# Nanobody design against UPF0250 protein GNH96_02860

This site on the Methylococcus UPF0250 protein GNH96_02860 poses a mixed chemical problem. Its strands and loops place hydrophobic side chains near positive charges and exposed backbone, so a binder must cover greasy surface while compensating polar groups for the water they lose. None of these binders has been made or tested; structures and outcomes alike are computed.

Target: MSLDELLDFPCEFPIKVFGSAEGGFAASVEAAVRLAAPELEEVSVTVRASGGGRFVAVTVTITASSQAQIEAIYGRIGTLPGVLMVL

Starting nanobody: QVQLAETGGGLVQPGGARTLSCAASESVANLALIGWYRQAPGKPRELVAEINRNGYATYGDSLKGRFTISRDNAANTVNLQMNNLAPEDTALYYCNAAFLEDDDLVSYWGQGTQVTVSS

Here is the predicted structure of the unmutated complex.
Amino acid sequence: MSLDELLDFPCEFPIKVFGSAEGGFAASVEAAVRLAAPELEEVSVTVRASGGGRFVAVTVTITASSQAQIEAIYGRIGTLPGVLMVL
Amino acid sequence: QVQLAETGGGLVQPGGARTLSCAASESVANLALIGWYRQAPGKPRELVAEINRNGYATYGDSLKGRFTISRDNAANTVNLQMNNLAPEDTALYYCNAAFLEDDDLVSYWGQGTQVTVSS
């Protein structure tokens, strides 16, 4: 079942990325999102400690316009060094 | 509950080699990171090597390329090949794995396996 069948676009779409607690990881994730989808205006970013502070969970919430946009974002995020898990 | 089983420890001569193996009791579906740490007496625990879901490995600074980590996904294991061992490599070696559980990464530790390089 494709995302087009599950979602009505445009919609708010949260993307969660786990990585090292090293500084700058959240900025790298946001940059990857914006590079993959330069048409985005607002991007909401929150950061939470994970694994007792060993990791961070970065949540980037976008207003997604299509399945193709979401797939492009996930693809770009997947190339970042330090990414451990993407949800 | 994830369980990690280390094998391969023991006594080795300086200049020798040894392979440590870690087997995880759970599927790798939620495995984010797995690797090896070590602790010598009187020293803090330090990273030796770890490998992520995509096969990207990170090594501790002091190893000078003597150690190689690899995954065997079919056997659900991670291996640490250690070459040119020296007395300073004597330590208790721990397997560590981080799994996604309930929207958080949770670490699990093995009991450790002792590697002793004879003086």

Numbering is sequential along each chain, not by an antibody scheme. Changes are always in the binder, and the residues they contact are the target's.

1. A98Y replaces a CDR3 alanine that rests against target Phe55. The modelled interface improves, and the change is kept. Tyr98 reaches Gly51 and Arg54 as well as Phe55, and this broader coverage probably outweighs the loss of hydrogen bonds from binder Asn96 and Ser107 to Arg54.

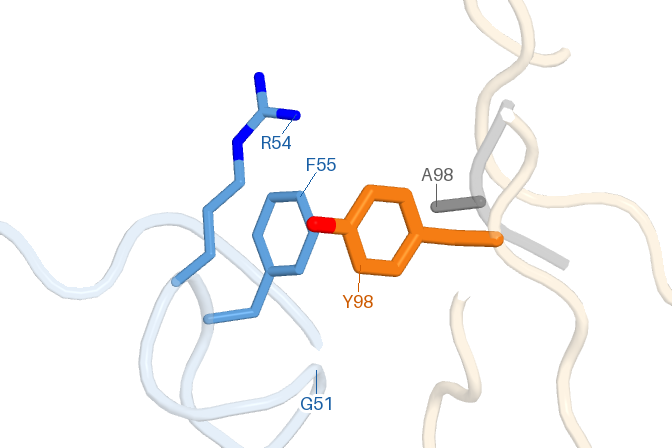
A98Y beside Gly51, Arg54 and Phe55, with the old side chain gray, the new one orange and target residues blue. Dashes in these pictures mark polar contacts in a single prediction; a bond that most other predictions lack is treated as absent in the text.

2. L33Y and L105Y alter a CDR1 leucine touching Leu84 and a CDR3 leucine that lies against Phe18 and Phe55 while its backbone hydrogen-bonds to Ser50 and Gly51. The pair is predicted to be severely damaging and is dropped. No reliable binding pose emerges; the rings may be too bulky, but their effects cannot be separated here.

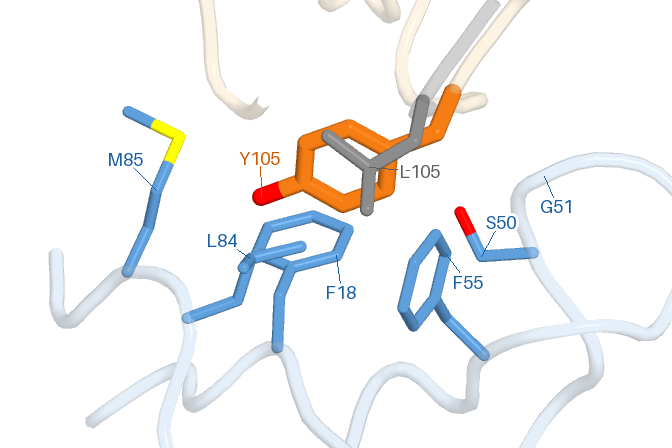
L105Y, superimposed on the earlier design's pose, near target Phe18, Phe55 and Leu84.

3. E50T removes the CDR2 glutamate that forms a salt bridge with Arg54. By the model, this variant is less likely to bind, so Glu50 stays. Threonine, shorter and neutral, finds no lasting contact, suggesting that the charge pair contributes usefully.

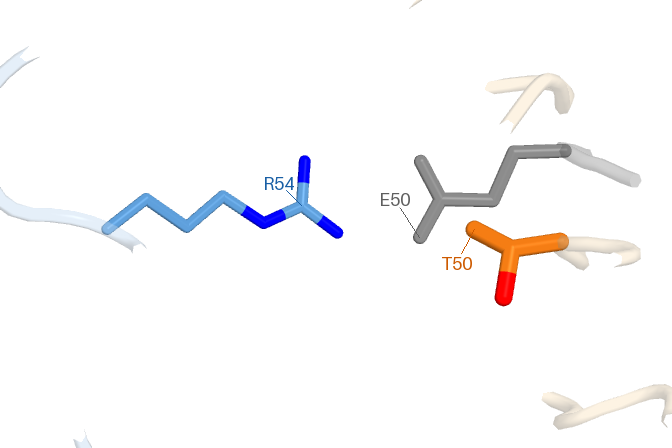
E50T with target Arg54.

4. A32R and L100M change a CDR1 alanine against Leu84 and Met85 and a CDR3 leucine against Phe18, Met85 and Leu87. The result is computed to be strongly unfavorable, and neither is kept. Arg32 loses Leu84, Met100 loses Leu87, and binder Arg53 leaves Met85, although binder Leu105 gains Leu84 and Met85. A long, charged residue may fit this hydrophobic patch poorly, but the methionine could also be responsible.

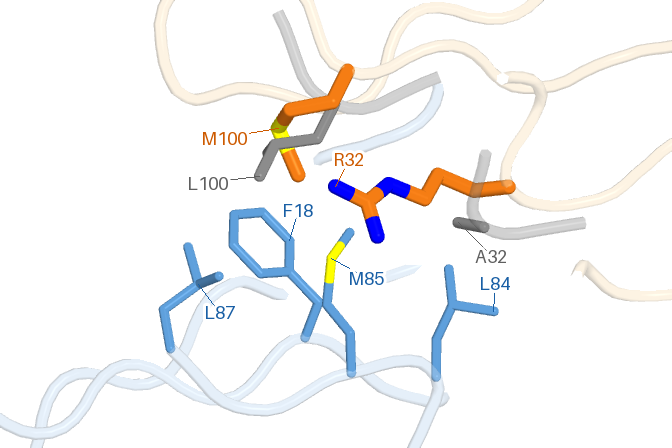
L100M and A32R with target Phe18, Leu84, Met85 and Leu87.

5. I34V in CDR1, with N52K and Y56R in CDR2, replaces residues that have no persistent target contact. The combination is predicted to be advantageous and becomes the best design so far. Lys52 lies against Leu84 and hydrogen-bonds to the Val83 backbone, while Val34 and Arg56 remain unengaged. Lysine's hydrocarbon stem and amine tip plausibly suit this mixed surface, though its contribution is not isolated.

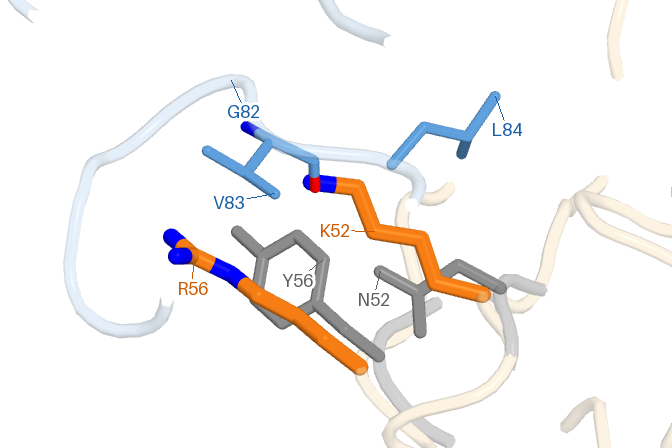
N52K and Y56R with target Gly82, Val83 and Leu84.

6. D103M and D104N neutralize neighboring CDR3 aspartates. Asp103 lies along Lys16, forms salt bridges with Lys16 and Arg48, and bonds to Arg48 through its backbone; Asp104 hydrogen-bonds to Ser50 and the Gly51 backbone. The modelled interface deteriorates, so both aspartates stay. Met103 keeps the backbone bond and touches Lys16 and Leu87, while Asn104 holds only Ser50. The added hydrophobic contact apparently cannot repay the lost salt bridges and Gly51 bond.

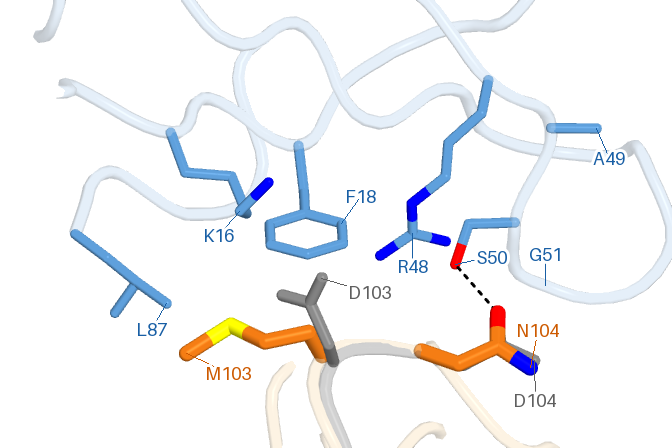
D103M and D104N with target Lys16, Arg48, Ser50, Gly51 and Leu87.

7. R53I and A57I change CDR2, where Arg53 leans on target Met85 and Ala57 has no regular partner. This variant is more likely to bind, by the model, and both changes carry forward. Ile53 still meets Met85, and Ile57 makes no lasting contact. Binder Arg56 now hydrogen-bonds to the Thr79 and Leu80 backbone, while binder Leu33 loses Leu84 and binder Lys52 loses its Val83 bond. The gain may reflect a nonpolar partner for methionine, a resettled loop, or both.

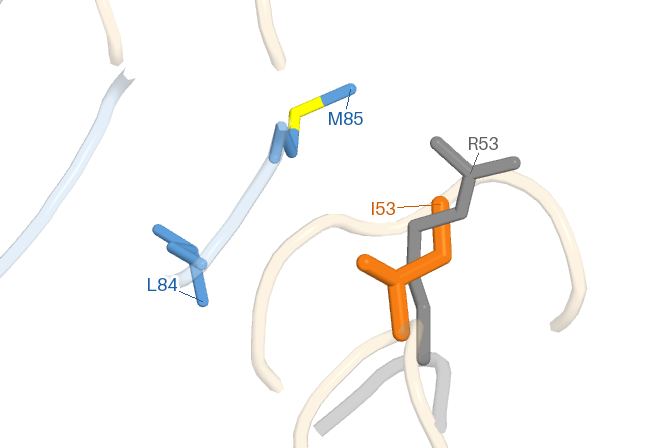
R53I with target Leu84 and Met85.

8. Y98W enlarges the ring covering Gly51, Arg54 and Phe55. It is predicted to be tolerated, with essentially no change, so tyrosine is retained. Trp98 covers the same residues; binder Lys52 gains a bond to the Pro81 backbone, while the binder's framework Tyr37 loses its bond to Arg54. Either aromatic face seems sufficient.

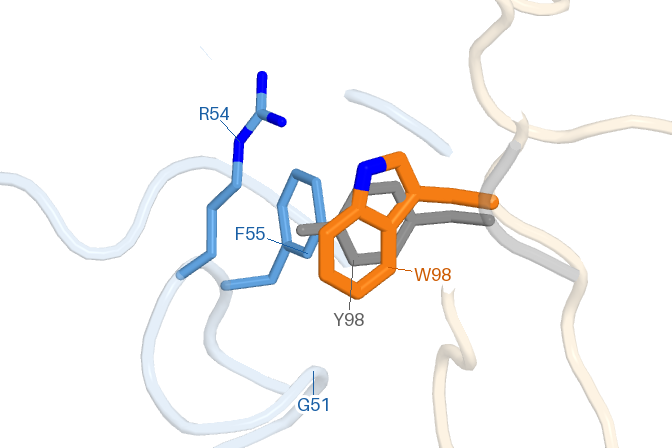
Y98W with target Gly51, Arg54 and Phe55.

9. E50P and D103S replace the acids that pair with Arg54 and with Lys16 and Arg48, respectively. The variant is far less likely to bind, by the model, and is discarded. It cannot be placed reliably on the target. Losing both charges is a plausible cause, and proline may also distort the binder's backbone.

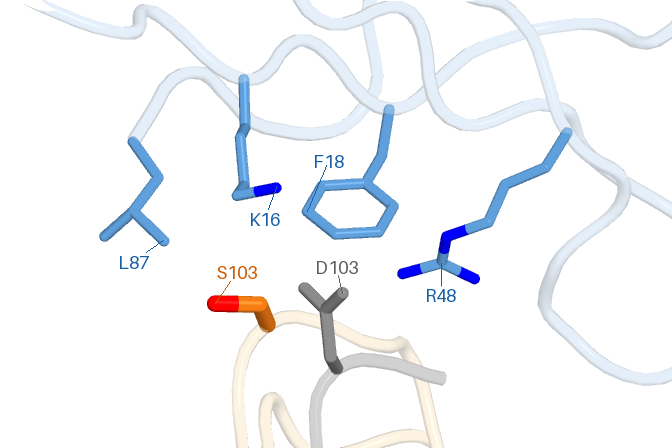
D103S with target Lys16, Phe18, Arg48 and Leu87.

10. A32Y, Y98R and D104G alter the alanine against Leu84 and Met85, the ring over Gly51, Arg54 and Phe55, and the aspartate bonded to Ser50 and Gly51. Together they are computed to be highly unfavorable, and none is adopted. With no trustworthy pose, the cause is conjecture: crowding at position 32, repulsion between binder Arg98 and target Arg54, or a loosened CDR3.

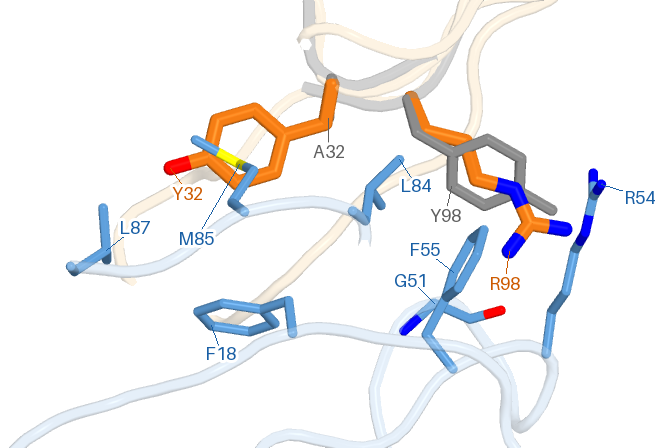
A32Y and Y98R, overlaid on the earlier design's pose, with target Arg54, Phe55, Leu84 and Met85.

11. I53L, R56V and L105H replace the isoleucine on Met85, the arginine bonded to Thr79 and Leu80, and the leucine now nestled among Phe18, Phe55 and Leu84. The modelled interface deteriorates sharply, leaving the best design so far unchanged. The binding geometry is uncertain. Polar histidine may suit that hydrophobic cluster poorly, and valine's side chain cannot supply arginine's hydrogen bonds.

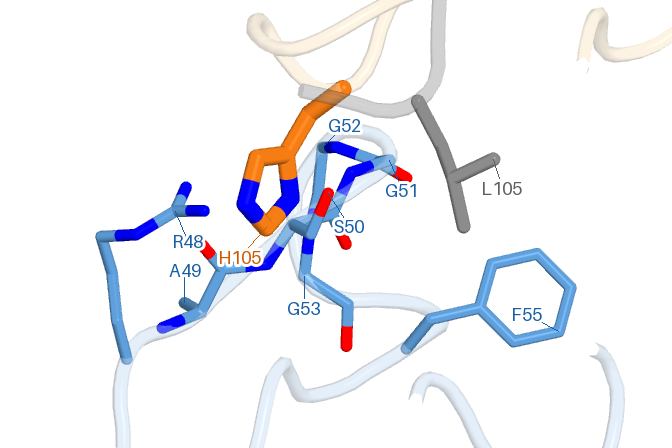
L105H, placed on the earlier design's pose, with target Ser50, Gly51 and Phe55.

12. A32Y and D104Q enlarge the alanine beside Leu84 and Met85 and the aspartate that holds Ser50 and Gly51. The predicted damage is large, and both are rejected. Again no dependable pose appears. Every variant enlarging Ala32 has fared badly, which hints at limited room, but each carries other changes.

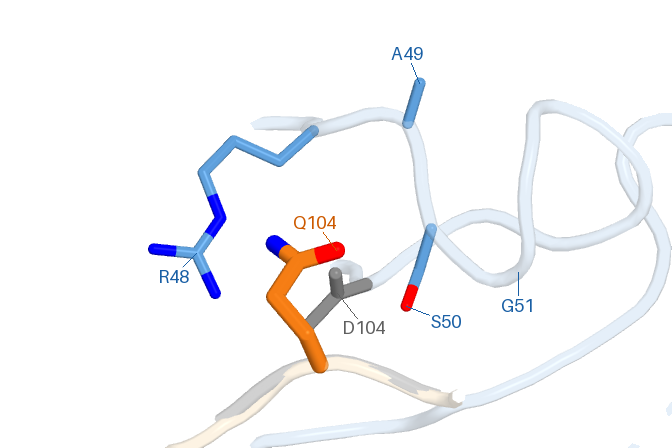
D104Q with target Arg48, Ser50 and Gly51.

13. L105W alone replaces the leucine among Phe18, Phe55 and Leu84. By the model, binding becomes much less likely, and leucine stays. The complex has no well-defined arrangement, perhaps because the indole cannot fit while the binder's backbone stays bonded to Ser50 and Gly51.

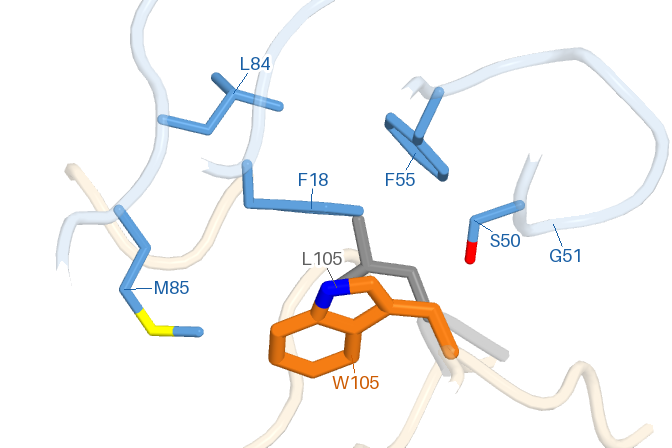
L105W with target Phe18, Phe55, Leu84 and Met85.

14. L105Y puts tyrosine in place of that same leucine against Phe18, Phe55 and Leu84. It is computed to be very unfavorable and is set aside. Tyr105 keeps both phenylalanines and the backbone bonds but loses Leu84. Binder Asp104 gains packing against Ser50, yet binder Ala32 and Ile53 leave Met85, and binder Tyr37 releases Arg54. The ring seems to shift the wider interface, and could by itself account for the outcome of variant 2.

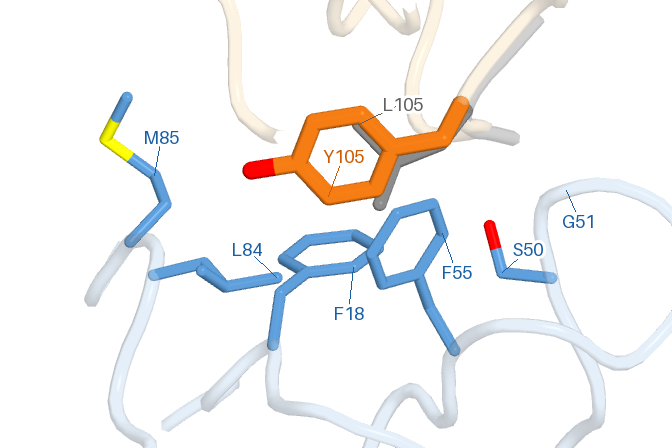
L105Y with target Phe18, Ser50, Phe55, Leu84 and Met85.

15. N54G, L100H and L105V change a CDR2 asparagine grazing Val83 and Leu84, the leucine on Phe18 and Met85, and the leucine on Phe18, Phe55 and Leu84. The set is predicted to be very damaging and is not kept. Gly54 disengages, His100 adds Leu87, and Val105 loses Phe55. Binder Lys52 regains its Val83 bond, but binder Arg56 and Asp104 lose their bonds to the target backbone. Valine may be too short and histidine too polar, though no single cause is established.

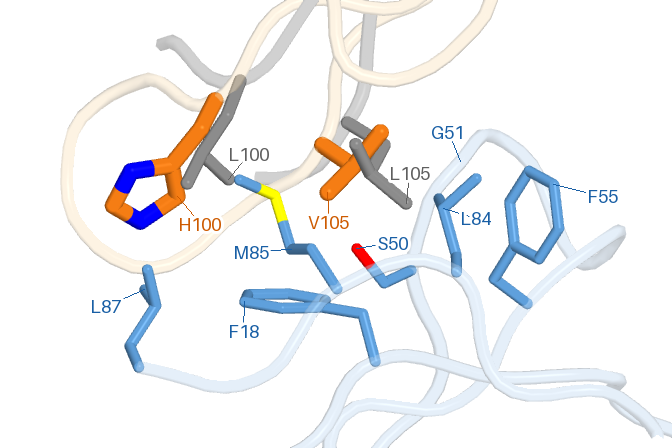
L105V and L100H with target Phe18, Phe55, Met85 and Leu87.

16. L33V, Y98T and D104G shrink the leucine on Phe55, the tyrosine over Gly51, Arg54 and Phe55, and the aspartate bonded to Ser50 and Gly51. The modelled interface deteriorates greatly, and the changes are dropped. Val33 still meets Phe55, but Thr98 only brushes Arg54 and Phe55, and Gly104 only skims Phe18 and Ser50. Binder Ala32 and Tyr37 also lose their contacts. Together, the smaller residues probably leave too little to seat the binder.

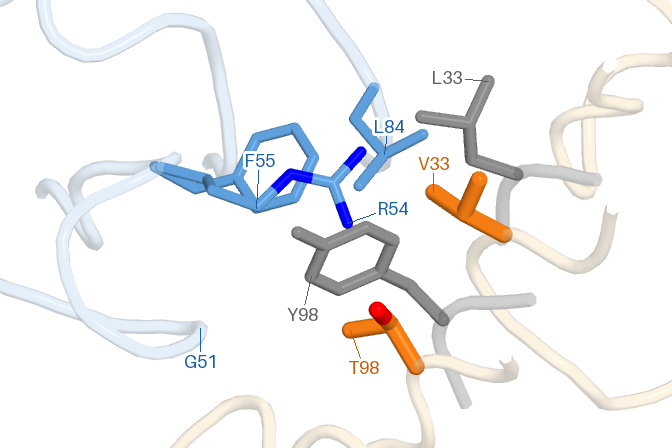
L33V and Y98T with target Gly51, Arg54, Phe55 and Leu84.

The best design overall is variant 7, which carries I34V, N52K, R53I, Y56R, A57I and A98Y. Its interface is confidently modelled, and it is predicted to be far more likely to bind than the starting nanobody.

Final nanobody: QVQLAETGGGLVQPGGARTLSCAASESVANLALVGWYRQAPGKPRELVAEIKINGRITYGDSLKGRFTISRDNAANTVNLQMNNLAPEDTALYYCNAYFLEDDDLVSYWGQGTQVTVSS

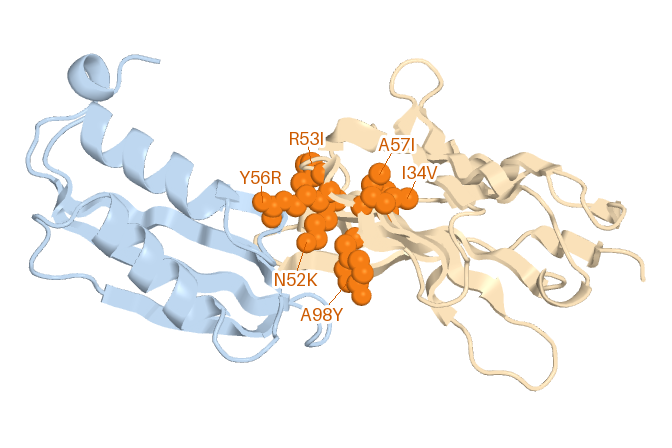
The final complex, with the target pale blue, the binder pale orange and side chains that differ from the start as orange spheres.

Against this target, the predictions favor closely fitted hydrophobic contacts bordered by acids. The clearest preferences are binder Leu105 among target Phe18, Phe55 and Leu84; an aromatic residue at binder position 98 over Gly51, Arg54 and Phe55; and binder Glu50 paired with Arg54.

Combined changes give less direct support to binder Asp103 facing Lys16 and Arg48, and binder Asp104 bonding to Ser50 and Gly51. They also favor a small residue at binder position 32 and aliphatic ones at 53 and 100 around target Met85, with long side chains at 52 and 56 reaching Leu84 and the nearby backbone. The predictions argue against large rings at 105, removing the acids, and, more tentatively, adding bulk at 32.